Mutating a minibinder against a tRNA methyltransferase

The starting design was a 70-residue minibinder modelled against tRNA (guanine-N(1)-)-methyltransferase from Alphaproteobacteria.

Target: MVLKPDVLARAIDHASENDSRPRLLMSPRGKPLTQKRVRELANGSGIIIVCGRFEGVDQRVIDGRDLEEVSIGDYILSGGEPAALILLDAIVRILPGVMGNDLSGLHESFEGGLLEHPHYTRPQIWEDREIPAILTSGNHAAIAKWQREQAEQLTRERRPDLLGKKAEK

Starting design: QHDPFALRTIFVDPEAGTFVEDDISAAAKAGLVIRVDPFPEGSTDEERRAATLEMMREVRAVIRVKLEAQ

This is the structural model for those sequences.
Amino acid sequence: MVLKPDVLARAIDHASENDSRPRLLMSPRGKPLTQKRVRELANGSGIIIVCGRFEGVDQRVIDGRDLEEVSIGDYILSGGEPAALILLDAIVRILPGVMGNDLSGLHESFEGGLLEHPHYTRPQIWEDREIPAILTSGNHAAIAKWQREQAEQLTRERRPDLLGKKAEK
Amino acid sequence: QHDPFALRTIFVDPEAGTFVEDDISAAAKAGLVIRVDPFPEGSTDEERRAATLEMMREVRAVIRVKLEAQ
């Protein structure tokens, strides 16, 4: 069942209240949501999120209302609402005063275009696997260097496309 | 002043060609448009956390209603 373009467009206009905030359509054919885009949205003046039924949003509404199509992954959901929940979760966790102390100013994976380095917890030895000795050395410069090298290696192996983005402006 | 991080939900009825605001009973067959506003200046951390919990609860409630109608 398809949303009629005129009623959907009027609903978007009503929600927008004549301002120019980003209008996002949750769509599997959209651009993948990135941490950079999340930060931009969180720092902005608000957003509109459109959740249609699969294949229910007329392209002329997308074009005529400048909807930004956003994907949360290469899979199909029951509708756009779960994807909107993921988007909202990503935004709210970085807003000041929401998730508790010290998330403001926190920099996560993808800030430098790299995947996150490996993490280790207790115990020191688990199933005959030790935490890398460098991490328990107290040498913060060496730890940071090791972490960067690991992040670079993981990115090359799993997400080489992120390295191409660093080569572009 | 009203709570400006209040999530406003608009349910678009594909059959009737109309929409209604903040009436989750319309959610089962409808498209959804969500408006999200930034926190007001001067809001406290407690107010921000409460508004966020309510926003997330509202979206989850829409998902629940749609699943129940299947």

The binder's third strand lay alongside a target strand, with backbone hydrogen bonds joining its Leu32, Ile34 and Val36 to the target's Cys51, Ile49 and Ile47. Its first two strands covered the target helix running from Val7 to Ala15, while its second helix rested against the target's Glu81, Leu85, Leu88 and Val92.

All structures and binding effects described here were computed, not measured. Each mutant was built from and compared with the reference, meaning the best design up to that point.

The first mutant, V33Q, ranked far lower than the starting design. Val33, in the binder's third strand, had packed against the target's Ile12, and with glutamine the complex could not be modelled reliably. A polar amide was probably a poor fit for these hydrophobic surroundings.

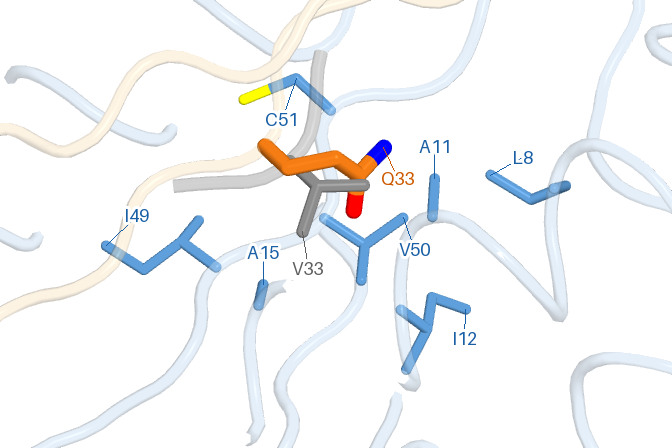
V33Q near the target's Ile12 and Val50, with the old side chain in gray, the new one in orange and target residues in blue. Throughout, dashed lines are the polar contacts of just the one model drawn; a bond that most other predictions lack is treated as absent in the text.

With L32Y, computed binding fell sharply. Tyrosine kept the leucine's backbone hydrogen bond and packing with the target's Cys51, and both it and the binder's Val62 now touched the target's Glu81. These contacts did not explain the drop, though the rigid ring may have been too bulky for the site.

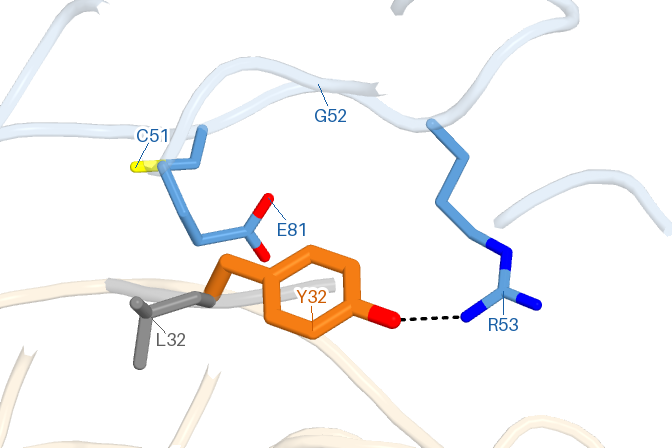
L32Y with the target's Cys51, Arg53 and Glu81.

I10N+R48L also made the modelled interaction much weaker. In the binder's first strand, Ile10 had packed on the target's His14 and Ala15, which asparagine only grazed. In the second helix, leucine gave up Arg48's hydrogen bond to the backbone of target Pro96 and rested on Gly97 and Val98 instead. Either change could have contributed.

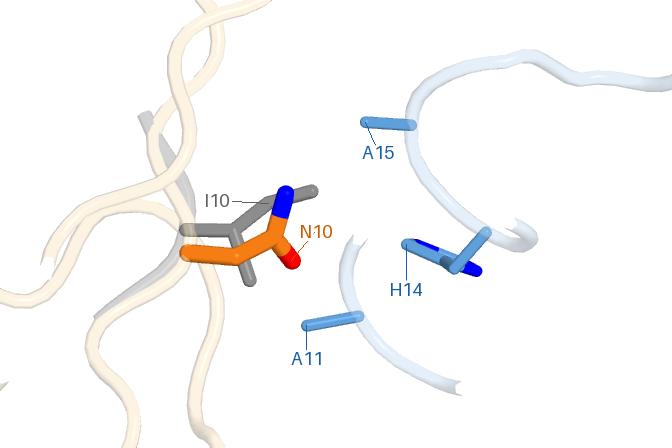
I10N with the target's Ala11, His14 and Ala15.

I34P was expected to hurt badly. The backbone of binder Ile34 had bonded to that of target Ile49, and the mutant had no dependable binding pose. Proline lacks an amide hydrogen and restricts the backbone, so it likely disrupted the pairing of the strands.

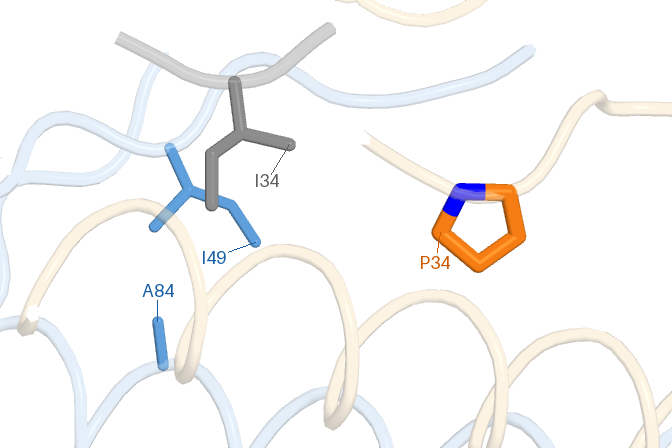
I34P laid onto the earlier design's pose, with the target's Ile49 and Ala84.

Computed binding went down steeply for F19I+V36N. Phe19, in the binder's second strand, had covered the target's Arg10, Ala11 and His14, but isoleucine no longer reached Arg10. Asn36 kept the backbone pairing with target Ile47 while losing valine's packing on it and the hydrogen bond to Arg21. Both mutations reduced hydrophobic contact, and their effects could not be separated.

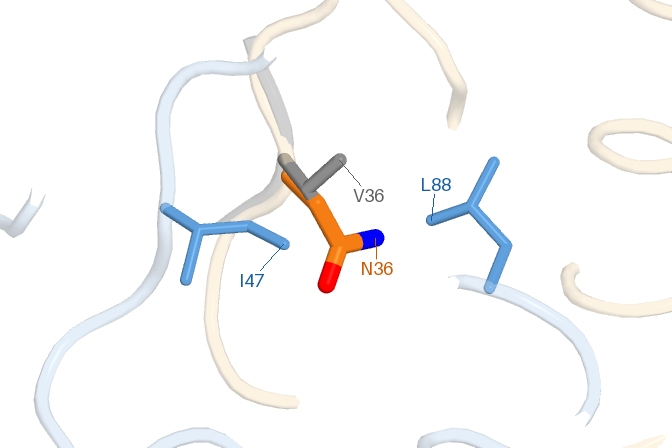
V36N with the target's Ile47 and Leu88.

G31K ranked higher and became the reference. Gly31, early in the binder's third strand, had lightly touched the target's Leu3 and Cys51, and lysine made similarly faint contact with Cys51, Gly52 and Arg53. The binder's Leu32 gained packing on target Glu81, while Val33 lost its contact with Ile12. No new bond accounted for the gain, but replacing a flexible glycine may have steadied the strand.

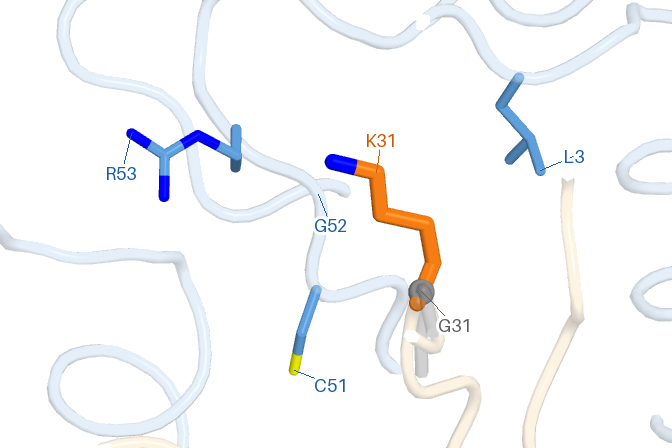
G31K with the target's Leu3, Cys51, Gly52 and Arg53.

Adding R60Y+V62L to this reference lowered computed binding. Both positions lay in the binder's second helix. Tyr60 packed on the target's Leu85 as arginine had, and Leu62 lost valine's marginal contact with Glu81. Elsewhere some contacts formed and the binder's Leu32 stopped packing on target Cys51, leaving no clear cause.

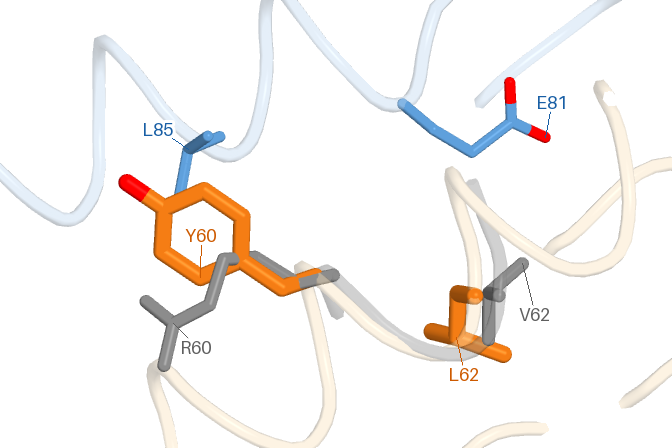
R60Y+V62L with the target's Glu81 and Leu85.

For K31S+V36P, the modelled interaction became far weaker, and no reliable pose emerged. Serine replaced the lysine near the target's Arg53, and proline replaced a valine that had both packed on and paired with target Ile47. Proline in a paired strand was the likelier culprit, although it was not tested alone here.

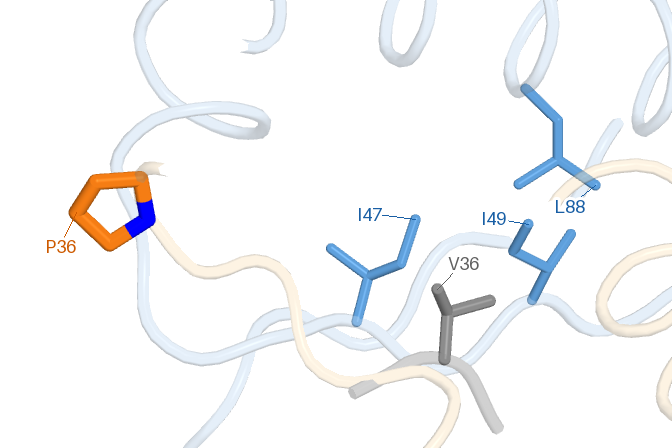
V36P laid onto the earlier design's pose, with the target's Ile47, Ile49 and Leu88.

V33I left computed binding essentially unchanged, so the reference stayed. In that design Val33 packed on the target's Val50. Isoleucine kept this contact and also reached Ala11 and Ile12, while the binder's Arg35 lost its packing on target Ala15. The site apparently accepted a slightly larger branched hydrophobic residue without rewarding it.

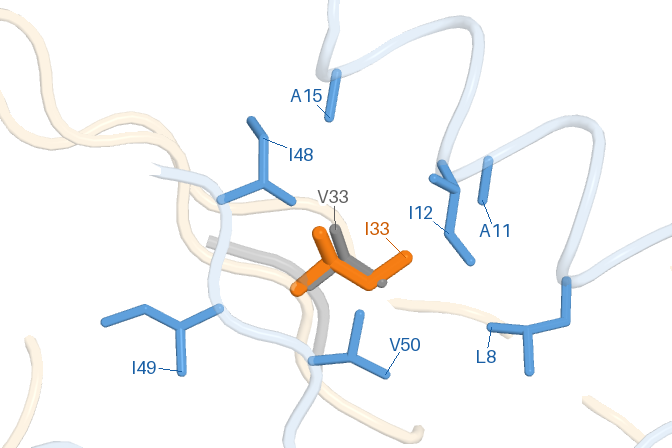
V33I with the target's Ala11, Ile12 and Val50.

The L32F mutant ranked far below the reference. Phenylalanine reproduced leucine's backbone bond to the target's Cys51 and its packing on Cys51 and Glu81, so the contacts offered no explanation. Since tyrosine had fared similarly, the aromatic ring seemed a likelier problem than tyrosine's hydroxyl.

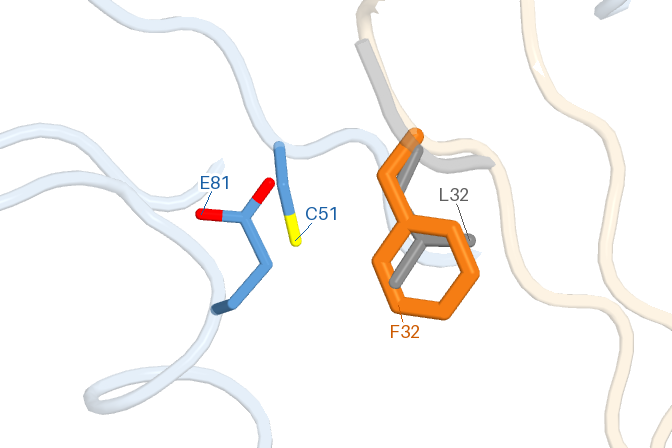
L32F with the target's Cys51 and Glu81.

F5L+F39T weakened the modelled interaction. Neither residue at binder position 5 made lasting contact with the target. Phe39, in the loop after the third strand, had packed on the target's Leu95 and Val98, and the small, polar threonine reached neither. That loss was the more plausible cause, though an indirect effect of F5L remained possible.

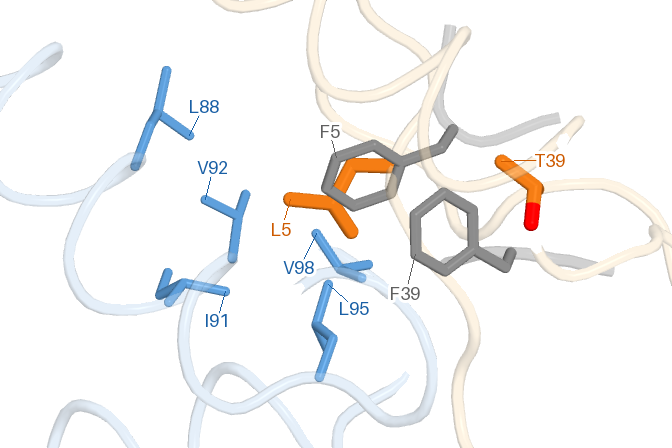
F5L+F39T with the target's Val92, Leu95 and Val98.

V59Y sent computed binding down a long way. Val59, in the binder's second helix, had packed on the target's Leu85. Tyrosine also touched Glu81, Ala84 and Leu88 and hydrogen-bonded to the Glu81 backbone, but the binder's Met56 and Arg60 both came off Leu85. The large ring probably won its contacts by pushing its neighbours away.

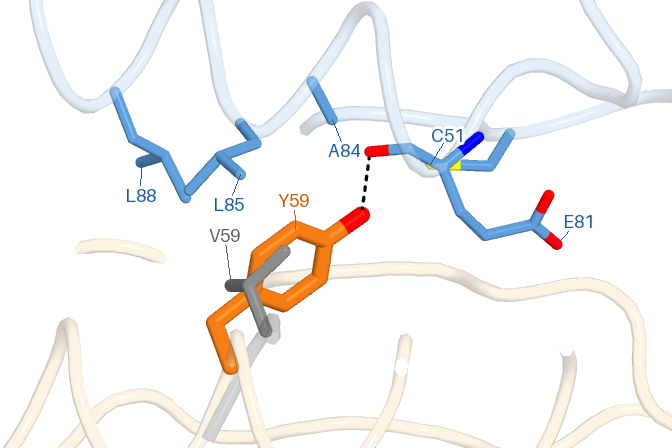
V59Y with the target's Glu81, Ala84, Leu85 and Leu88.

E21R+R35Q was expected to hurt severely, and it gave no trustworthy pose. The binder's Glu21 had hydrogen-bonded to target His14. Its Arg35 had formed salt bridges with target Glu17 and Asp19 and hydrogen bonds to the backbone of Ala15 and Ser16. Reversing one charge and removing the other probably undid this polar network, with the share of each unknown.

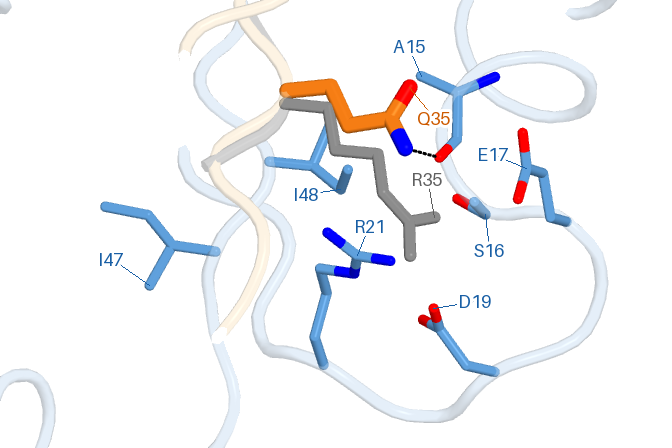
R35Q with the target's Ala15, Ser16, Glu17 and Asp19.

V33S ranked much lower. The binder's valine had rested on target Val50, and with serine the binder could not be placed with confidence. Glutamine and serine differ in size but are both polar, whereas isoleucine was tolerated, which suggested that this position needed hydrophobic character.

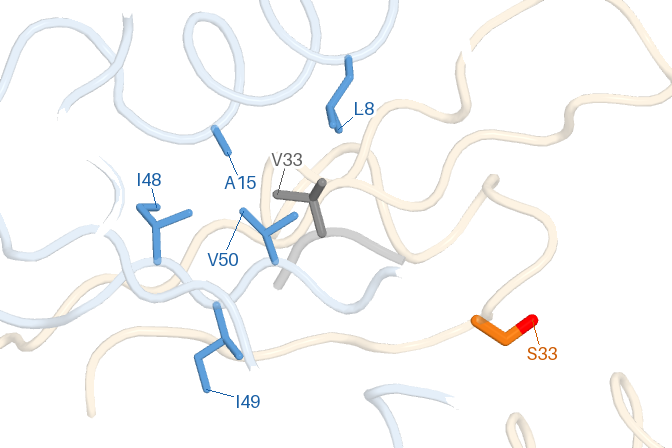
V33S laid onto the earlier design's pose, with the target's Leu8, Ile48 and Val50.

With F19V+P38A, the modelled interaction weakened greatly. Of the target's Arg10, Ala11 and His14, valine at position 19 held only Ala11. Ala38, at the end of the third strand, merely brushed the target's Ser45, on which proline had packed. Both mutants that shrank Phe19 did poorly, hinting that its broad ring mattered, but each carried a second mutation.

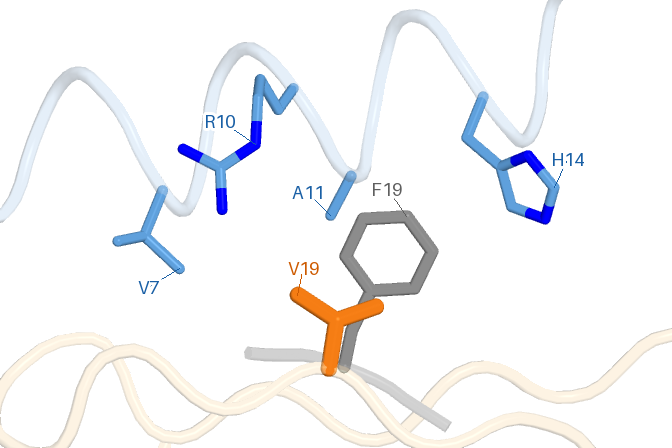
F19V with the target's Arg10, Ala11 and His14.

I10E caused a large fall in computed binding. Glutamate gained a hydrogen bond to the target's His14 but lost isoleucine's packing on Ala15. The binder's Phe19 and Glu21 also lost their hold on His14, and Gly17 lost its hydrogen bond to target Arg10. Together with the asparagine mutant, this suggested that a hydrophobic residue here helped seat the binder's strands on the target helix.

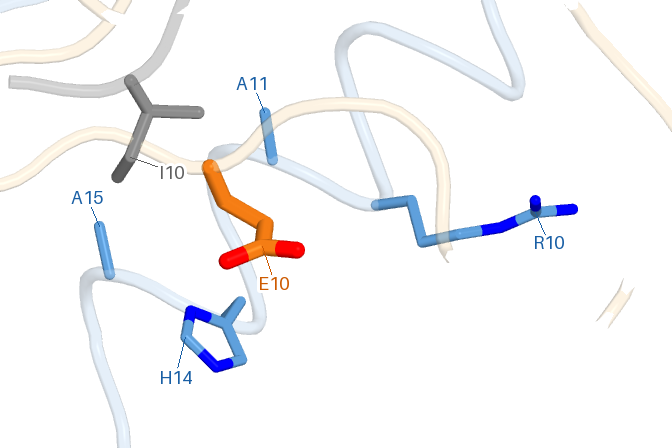
I10E with the target's Arg10, Ala11, His14 and Ala15.

R48T ranked lower. Threonine hardly touched the target's Pro96 and Val98 and lost arginine's hydrogen bond to the Pro96 backbone, and the binder's Phe39 slipped off Val98. As with leucine earlier, the replacement apparently lacked the long reach and hydrogen-bonding tip that suited this target loop.

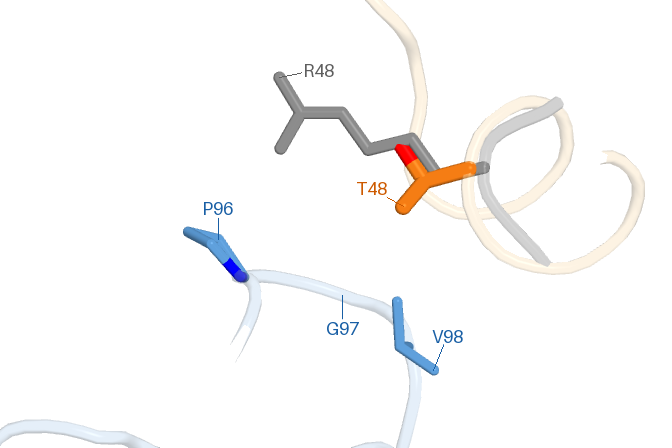
R48T with the target's Pro96, Gly97 and Val98.

Computed binding went up with D37L+K66R, which became the reference. The binder's Asp37 had formed a salt bridge with target Arg21, whereas leucine packed on Ile47 and paired with its backbone. Arg66 kept lysine's salt bridge with target Glu81 and added packing on Arg53, despite their like charges. The pose also shifted: the binder's Leu32 left target Cys51, and its Arg8 gained hydrogen bonds to His14 and Ala15. The gain could not be assigned to either mutation alone.

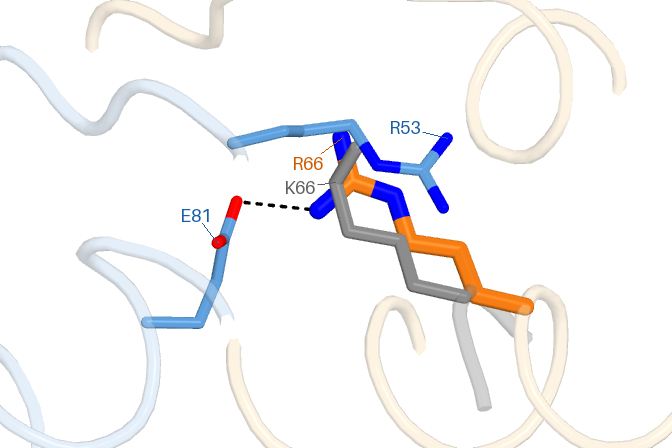
K66R with the target's Arg53 and Glu81.

The best design overall therefore carried G31K+D37L+K66R. It ranked higher than the start, and its interface was predicted with confidence.

Final design: QHDPFALRTIFVDPEAGTFVEDDISAAAKAKLVIRVLPFPEGSTDEERRAATLEMMREVRAVIRVRLEAQ

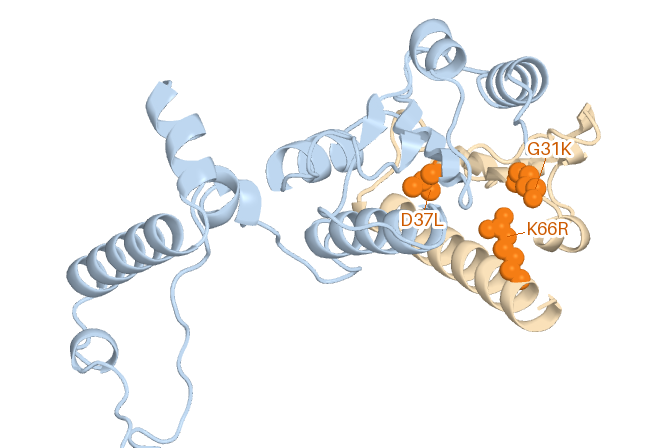
The final complex, with the target in pale blue, the binder in pale orange and side chains that differ from the start as orange spheres.

In this model the third strand had slid by one residue, so the binder's Val33, Arg35 and Leu37 now paired with the target's Cys51, Ile49 and Ile47. Binder Ile34 took over the packing on target Ile12 and Val50, and Arg35 formed its salt bridge with Glu81. The earlier mutants were tested before this shift, so their lessons may apply better to sites on the target than to fixed binder positions.

For this target, the predictions favor a binder strand that pairs with the backbone from Ile47 to Cys51, with branched hydrophobic side chains facing Ile12, Val50 and Ile47. Against the target helix bearing Arg10 to Ala15, they favor a hydrophobic residue at binder position 10 and probably an aromatic one at 19. Against Leu85, Leu88 and Val92, they favor a snug helical face, with a compact residue such as Val59 beside Met56. At the edges, they support arginine at 48 reaching the target backbone, and probably a large hydrophobic residue at 39 and positive charges near the target's Glu17 and Glu81. They disfavor proline within the paired stretch, polar residues on the hydrophobic patches, and aromatic rings at binder positions 32 and 59, even when such changes add contacts.